The binder covers a largely helical surface of its target, an AcrR-family DNA-binding transcriptional regulator from Actinomycetes. Small and nonpolar side chains line much of this surface, with a glutamate among them and a polar loop at one end.

Target sequence: MSSPEPATPAEPARRPRGRPRDPGAEGRILDAALEEYGERGWSGFTMDAVARRAGVGKSTVYLRWQDKDSLLIDAVDARTGGIEDVDTGSFRGDLVELSANLFRHYLDPAGWATLRLAVDAAASPSALGTFSARVAEQHTAAVLAIVGRAVARGEATSDLPPAPLVFSLYGAVTMQTLTLSGSDRQLPDAEIRRRVTELVDFLLR

Starting minibinder: DGVAKFGGYLDEALAEGHDEVILFLAKGYKEALETHRENRARFGDPLTPEERAENERLIARAERIIREARERLRRARAQ

In silico complex, binder last:
């Protein structure tokens, strides 16, 4: 963290008169963390490398985060809000919109980091496991909200098992994004929507 | 967190009185509470005694809601 900006006028060189604070430094650090983690994985991810990528001093990063676990968790949290907040007025529409949001997210550094984090959490006993479990809980909550509204509208029955639906939807989108490489990851939105519509229609048949 | 969101959804369904929705959400909420407790323990961050007491209270509440919703649905079908 940069020093507080003192607004003291005219004091000479003995008392620092800071430039305006860099209000984007935290955002740059979080983005750099996602990029660094996405490229290097857990073992190659370091707070020093994040500082270099973000163009900030190491002390700025270490002031805000005690370790690389907390940095990565904050970076993912900061960039994943709202993706699962869907309500289109129909069961099918909700599943298509959720799947499209997930597909787009997984092609982005934050979503890619989330997928990589799930794999790394399985291999490493750490705070990542707790965070990965919280992400899974959020996925389940989103699907339960969608199904609950569908039951209220008569589009589904109360005996629909939500866990298989969660795993099928999230798993299929995950696998589709993992099979894309290079420029193939730059899909037009229409193609994303076509693929997820096909998936949802298959799941609902 | 996701578990707290479930509780909110269930409370909304209870206020609306739609038994099939209540049954669905209460079952999901109970399972989420159980899974949360298990995951916390698995990853070396078990529920504190305060958290465990609340978790157990909420599970018991969800179980009562499930039983009552099932009974209401059974009575409605019998008529």
């Amino acid at each position: 963290m940069s020093s507080p900006e003192p607004a003291t006028p005219a004091e000479p060189a003995r008392r620092p008169r800071g430039r305006p604070r860099d209000p984007g430094a935290e955002g740059r650090i979080l983005d750099a963390a996602l990029e660094e983690y996405g490229e290097r994985g857990w073992s190659g991810f370091t707070m020093d490398a994040v500082a270099r990528r973000a163009g900030v001093g190491k002390s700025t990063v270490y002031l805000r985060w005690q370790d690389k676990d907390s940095l990565l968790i904050d970076a993912v949290d900061a960039r994943t809000g709202g993706i699962e907040d869907v309500d289109t007025g129909s069961f099918r529409g909700d599943l298509v919109e959720l799947s499209a949001n997930l597909f787009r997210h997984y092609l982005d550094p934050a979503g890619w980091a989330t997928l990589r984090l799930a794999v790394d959490a399985a291999a490493s006993p750490s705070a990542l496991g707790t965070f990965s479990a919280r992400v899974a809980e959020q996925h389940t909550a989103a699907v339960l909200a969608i199904v609950g509204r569908a039951v209220a509208r008569g589009e589904a029955t109360s005996d629909l098992p939500p866990a298989p639906l969660v795993f099928s939807l999230y798993g299929a989108v995950t696998m589709q994004t993992l099979t894309l490489s290079g420029s193939d990851r730059q899909l037009p939105d229409a193609e994303i929507r076509r693929r997820v519509t096909e998936l949802v229609d298959f799941l609902l048949r | 967190d996701g578990v707290a969101k479930f509780g909110g959804y269930l409370d909304e369904a209870l206020a609306e009185g739609h038994d099939e929705v209540i049954l669905f959400l209460a079952k999901g909420y109970k399972e989420a509470l159980e899974t949360h407790r298990e995951n916390r323990a698995r990853f070396g961050d078990p529920l504190t005694p305060e958290e465990r007491a609340e978790n157990e209270r909420l599970i018991a509440r969800a179980e009562r809601i499930i039983r009552e919703a099932r009974e209401r649905l059974r009575r409605a079908r019998a008529q």

All structures and binding outcomes here come from computational prediction, not measurement. The binder has 79 residues, and every residue cited with a higher number is the target's. Each round modifies the parent, meaning the best design so far.

## Round 1

Problem: How does V21->D/F43->H affect the starting design?

Solution: Predicted affinity decreases sharply, and the parent stays. In the binder's second helix, V21 rests against V151 and A152, and F43 against G129 and T130. The variant cannot be placed reliably, perhaps because aspartate brings charge to a nonpolar patch.

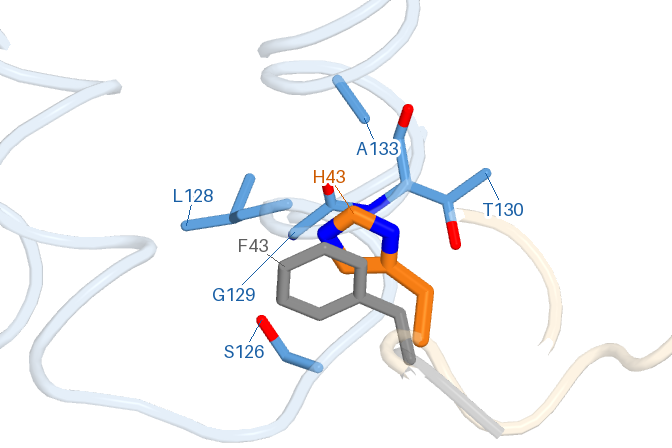
F43->H overlaid on the parent's pose, with the old side chain gray, the new one orange, and target residues including G129 and T130 blue. Each close-up shows one of several predicted models, with close polar atoms joined by dashes; the text follows the consensus of the predictions, so the two can differ.

## Round 2

Problem: What follows from D1->K/A32->M/F43->Y?

Solution: Predicted affinity increases, making this the parent. In the second helix, A32 has no lasting contact, whereas M32 reaches E137, A141 and L144. Y43 adds P125 and A133 to its predecessor's contacts, and terminal K1 grazes Q138. Burying more surface probably helps, though no replacement is tested alone.

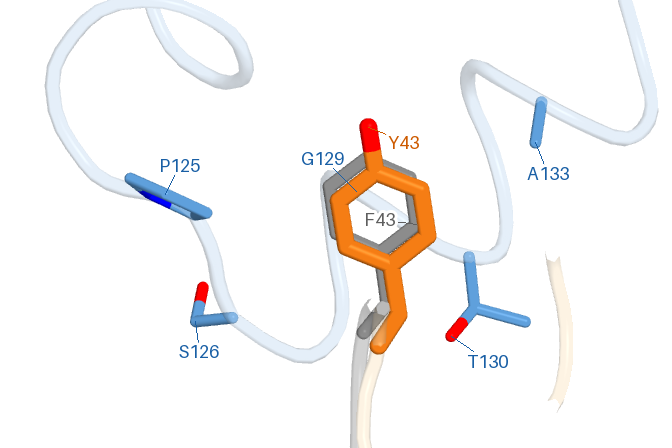
F43->Y beside target P125, G129, T130 and A133.

## Round 3

Problem: What does F6->S/Y9->I do in the first helix?

Solution: It increases predicted affinity, and both replacements carry forward. S6 only brushes A141 and L144, where F6 sits snugly, while I9 keeps the A145 contact. Binder L25 gains L144 and Y43 loses P125. The smaller serine may let L25 settle in, but the contacts do not clearly explain the gain.

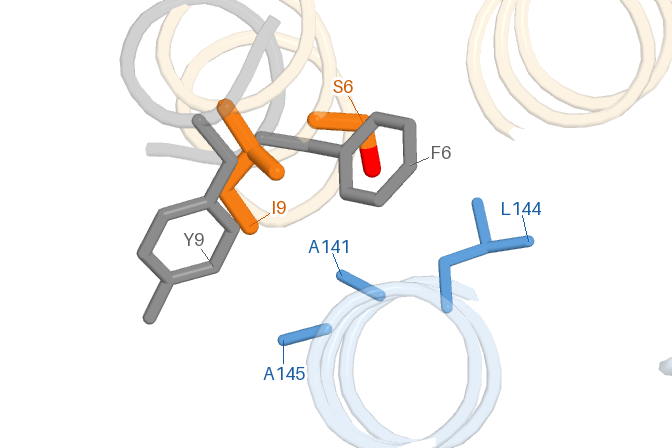
F6->S/Y9->I beside target A141, L144 and A145.

## Round 4

Problem: How does K1->R/V21->Y fare?

Solution: Predicted affinity decreases greatly, so the parent stands. K1 is peripheral, while V21 fits against V151 and A152. The variant has no dependable pose, plausibly because tyrosine is too bulky there.

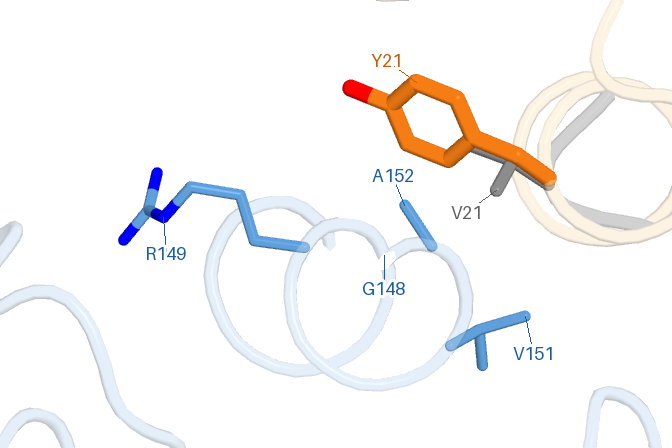
V21->Y near target G148, V151 and A152.

## Round 5

Problem: What happens with E20->G/F24->L in the second helix?

Solution: A large decrease in predicted affinity rules it out. The parent's E20 lies against V151 and hydrogen-bonds to S158, while F24 covers L144, V147, G148, S158 and P162. Glycine removes one side chain and leucine shrinks the other, which may explain why no convincing complex emerges.

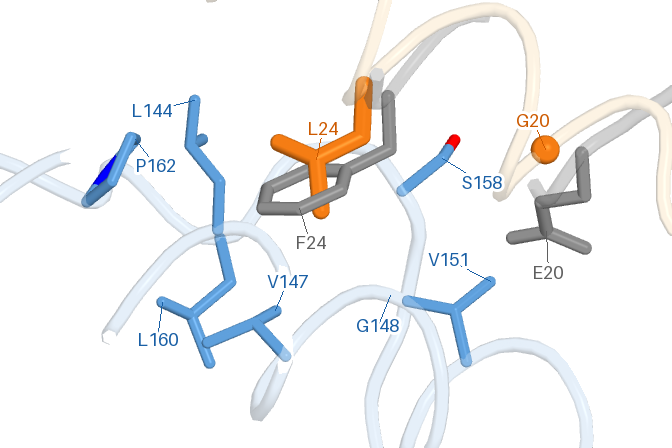
E20->G/F24->L overlaid on the parent's pose near target L144, V151 and S158.

## Round 6

Problem: Which way does I9->Y/Y43->F move the prediction?

Solution: Predicted affinity increases, giving a new parent with both starting residues restored. Y9 spans A141 and A145, where I9 meets only A145, and binder V3 gains E137. F43 keeps G129 but trades T130 for P125. Broader first-helix contact may help, although either replacement could be responsible.

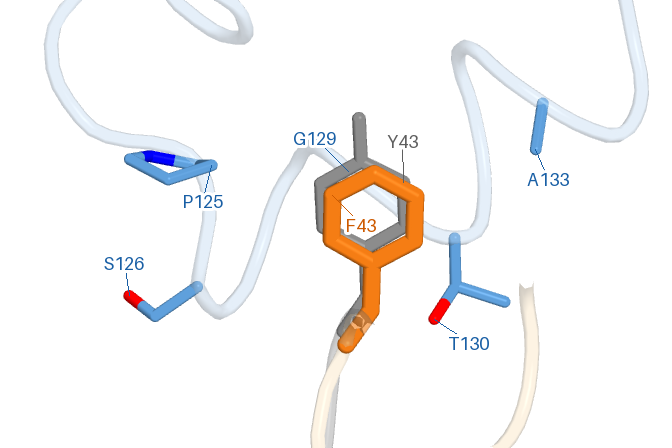
Y43->F beside target P125, G129 and T130.

## Round 7

Problem: What is the effect of Y9->I/F24->W?

Solution: Predicted affinity decreases steeply, and neither replacement is kept. No reliable pose remains. Since an earlier parent accommodates I9, the likelier cause is tryptophan crowding the F24 site around V147 and G148.

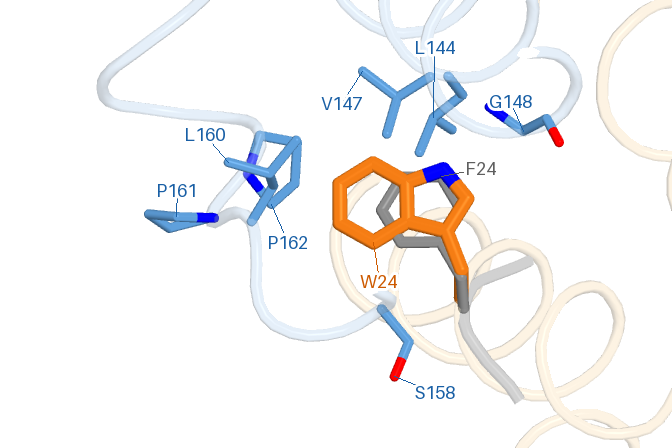
F24->W among target L144, V147, G148 and P162.

## Round 8

Problem: How does V21->L/L23->F/L25->R compare with the parent?

Solution: Its predicted affinity decreases greatly, so it is dropped. L21 shifts from V151 to G148 while keeping A152, and position 23 still skims S158. R25 gives up leucine's packing on L144 and grazes G148 and R149, where like charges may repel. Binder F24, N39 and F43 gain contacts as V3, Y9 and E20 lose some, suggesting a less favorable seating.

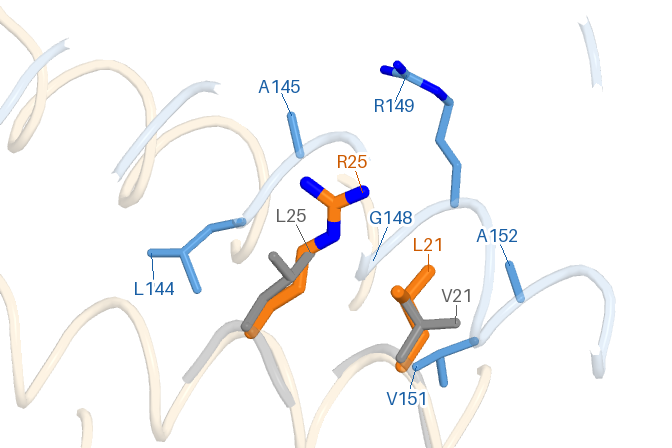
V21->L/L25->R near target L144, G148, R149 and A152.

## Round 9

Problem: What does Y9->A/F43->N change?

Solution: Predicted affinity decreases, and the parent remains. Alanine loses tyrosine's reach to A141 and A145. N43 leaves P125 but meets T130 and hydrogen-bonds to the G129 backbone. The V3 contact with E137 and the K27 salt bridge to D159 also vanish, so the losses apparently outweigh the new bond.

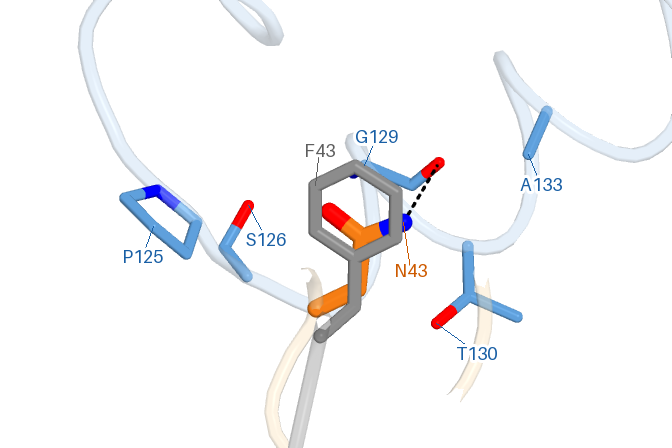
F43->N beside target P125, G129 and T130.

## Round 10

Problem: What comes of L23->T/H36->R in the second helix?

Solution: The pair sharply decreases predicted affinity and is discarded. L23 hardly engages the target, whereas H36 lies against E137 and hydrogen-bonds to it. Arginine may miss that geometry despite its complementary charge, though there is no trustworthy pose to check.

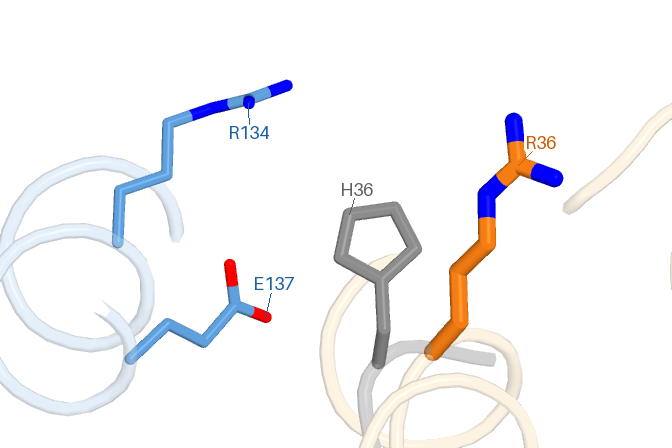
H36->R overlaid on the parent's pose near target R134 and E137.

## Round 11

Problem: How does H18->D/F43->H fare?

Solution: Predicted affinity is about unchanged, and the parent is retained. In the binder's loop, D18 loosens histidine's contact with A152, while H43 keeps G129 but loses P125. These edge contacts seem forgiving, which points toward D21 as the trouble in round 1.

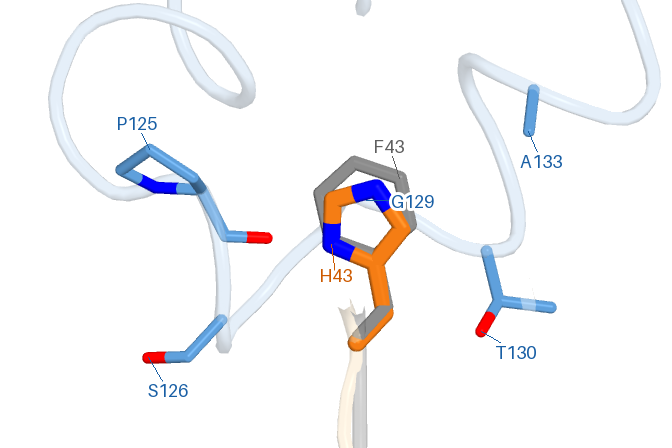
F43->H beside target P125 and G129.

## Round 12

Problem: What results from E20->I/F24->N?

Solution: Predicted affinity decreases heavily, leaving the parent in place. The binding position becomes uncertain. Isoleucine cannot supply E20's side-chain hydrogen bonds to S158, and small, polar asparagine probably suits L144 and V147 poorly.

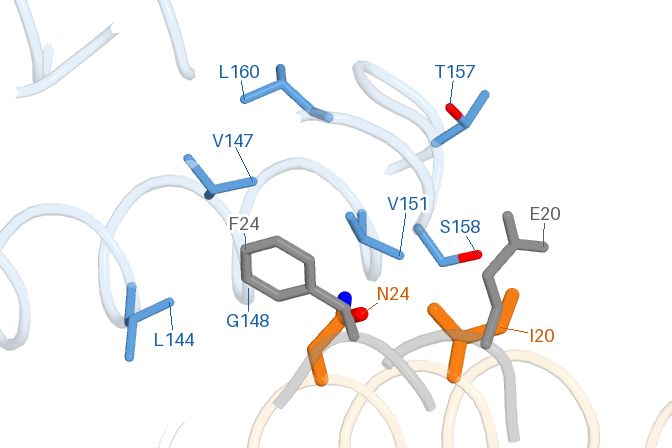
E20->I/F24->N overlaid on the parent's pose near target V147, V151 and S158.

## Round 13

Problem: Where does V3->H/F43->T lead?

Solution: To a large decrease in predicted affinity, so the parent holds. Histidine may fit poorly where V3 meets E137, and threonine offers P125 and G129 less surface than a ring. Without a credible pose, the cause stays unresolved.

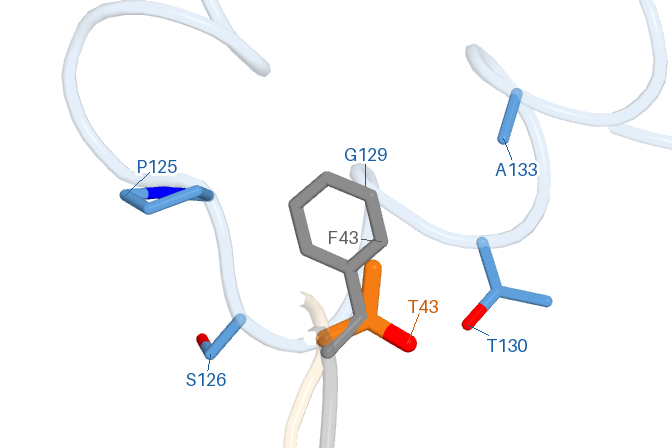
F43->T overlaid on the parent's pose near target P125 and G129.

## Round 14

Problem: What does E20->L/F43->N do?

Solution: Predicted affinity decreases sharply, and the variant is set aside with no settled pose. N43 accompanies a milder loss in round 9, so suspicion falls on leucine, whose side chain cannot hydrogen-bond to S158 as E20 does.

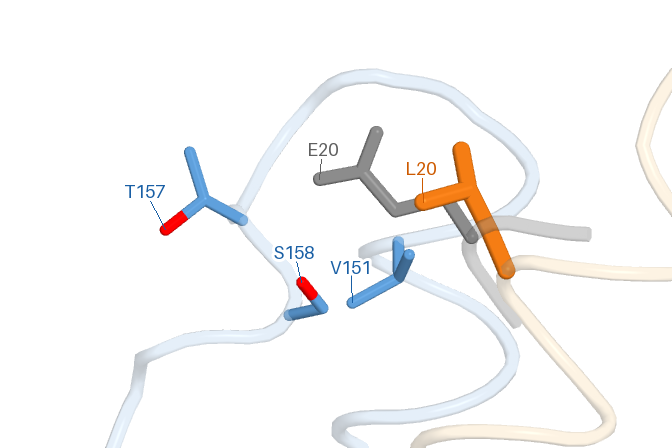
E20->L overlaid on the parent's pose near target V151, T157 and S158.

## Round 15

Problem: How does the design respond to S6->Y/E20->P/K27->R?

Solution: Predicted affinity decreases greatly, and nothing carries forward. Y6 gains packing on L144, but P20 loses the hydrogen bonds to S158 and may strain its helix. R27 keeps lysine's bond to the S158 backbone without the D159 salt bridge. Binder V3 and Y9 also lose E137 and A141, respectively.

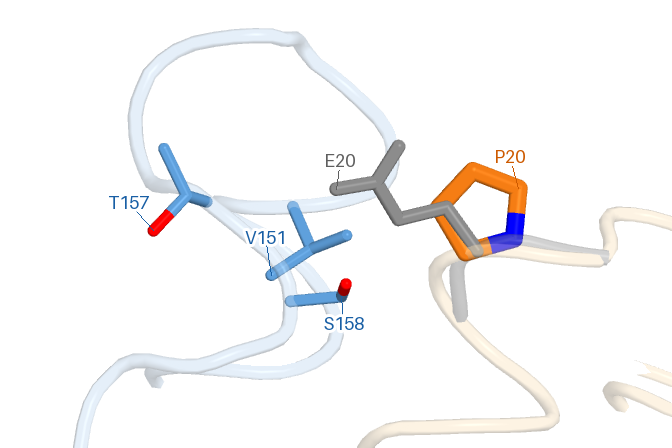
E20->P beside target V151, T157 and S158.

## Round 16

Problem: What follows from E20->Y/M32->K?

Solution: A steep decrease in predicted affinity leaves the parent unchanged. Tyrosine may not reproduce E20's bonds to S158, and lysine puts charge where M32 lies across E137, T140 and L144. Either could explain the lack of a reliable pose.

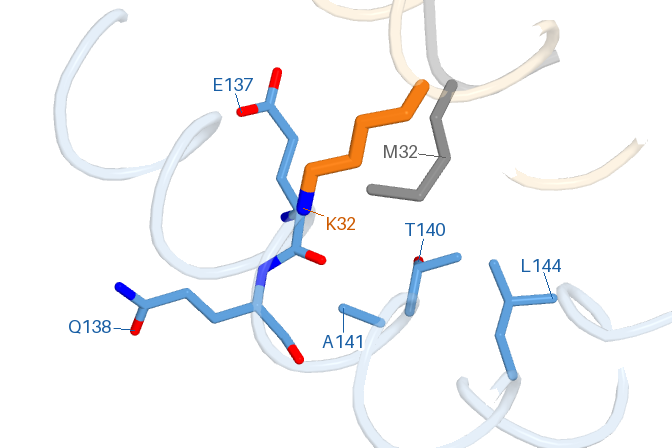
M32->K overlaid on the parent's pose near target E137, T140 and L144.

## Round 17

Problem: What is the effect of H18->M/E20->Q/F24->Q?

Solution: Predicted affinity decreases greatly, and the parent stays. The variant finds no clear placement. Position 18, beside A152, seems tolerant and Q20 could still hydrogen-bond, so losing the F24 ring is a plausible but unisolated cause.

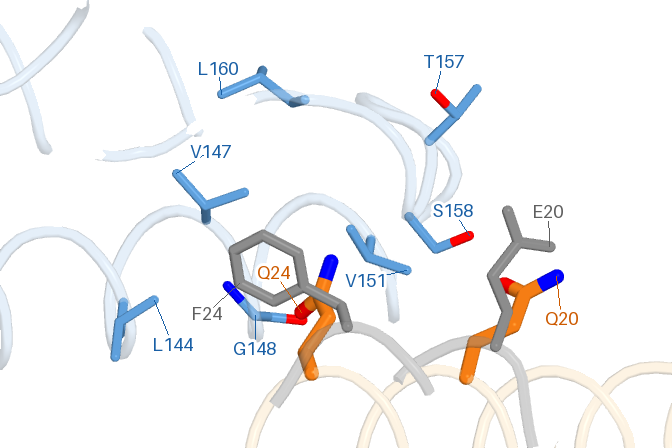
E20->Q/F24->Q overlaid on the parent's pose near target L144, V147 and S158.

## The best design

The round 6 variant ranks highest, with predicted affinity far above the start. Its net replacements are D1->K/F6->S/A32->M.

Final sequence: KGVAKSGGYLDEALAEGHDEVILFLAKGYKEMLETHRENRARFGDPLTPEERAENERLIARAERIIREARERLRRARAQ

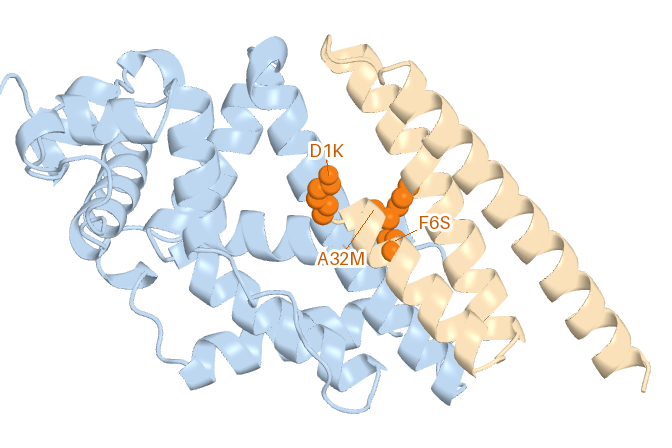
The final complex, with the target pale blue, the binder pale orange, and side chains that differ from the start as orange spheres.

Because the replacements come in groups, preferences at single positions are inferences. The predictions favor a nonpolar core on the binder's second helix: compact V21 against V151 and A152, F24 over V147 and G148, and L25 and M32 against L144. Polar partners flank it, with E20 bonding to S158, K27 pairing with D159, and H36 bonding to E137.

On the first helix, they favor small S6 together with aromatic Y9. Positions 18 and 43 look more adaptable, although every parent has a ring at 43. They argue against charge or extra bulk at 21, resizing F24 or making it polar, positive charge at 25 or 32, arginine at 36, and giving up glutamate at 20.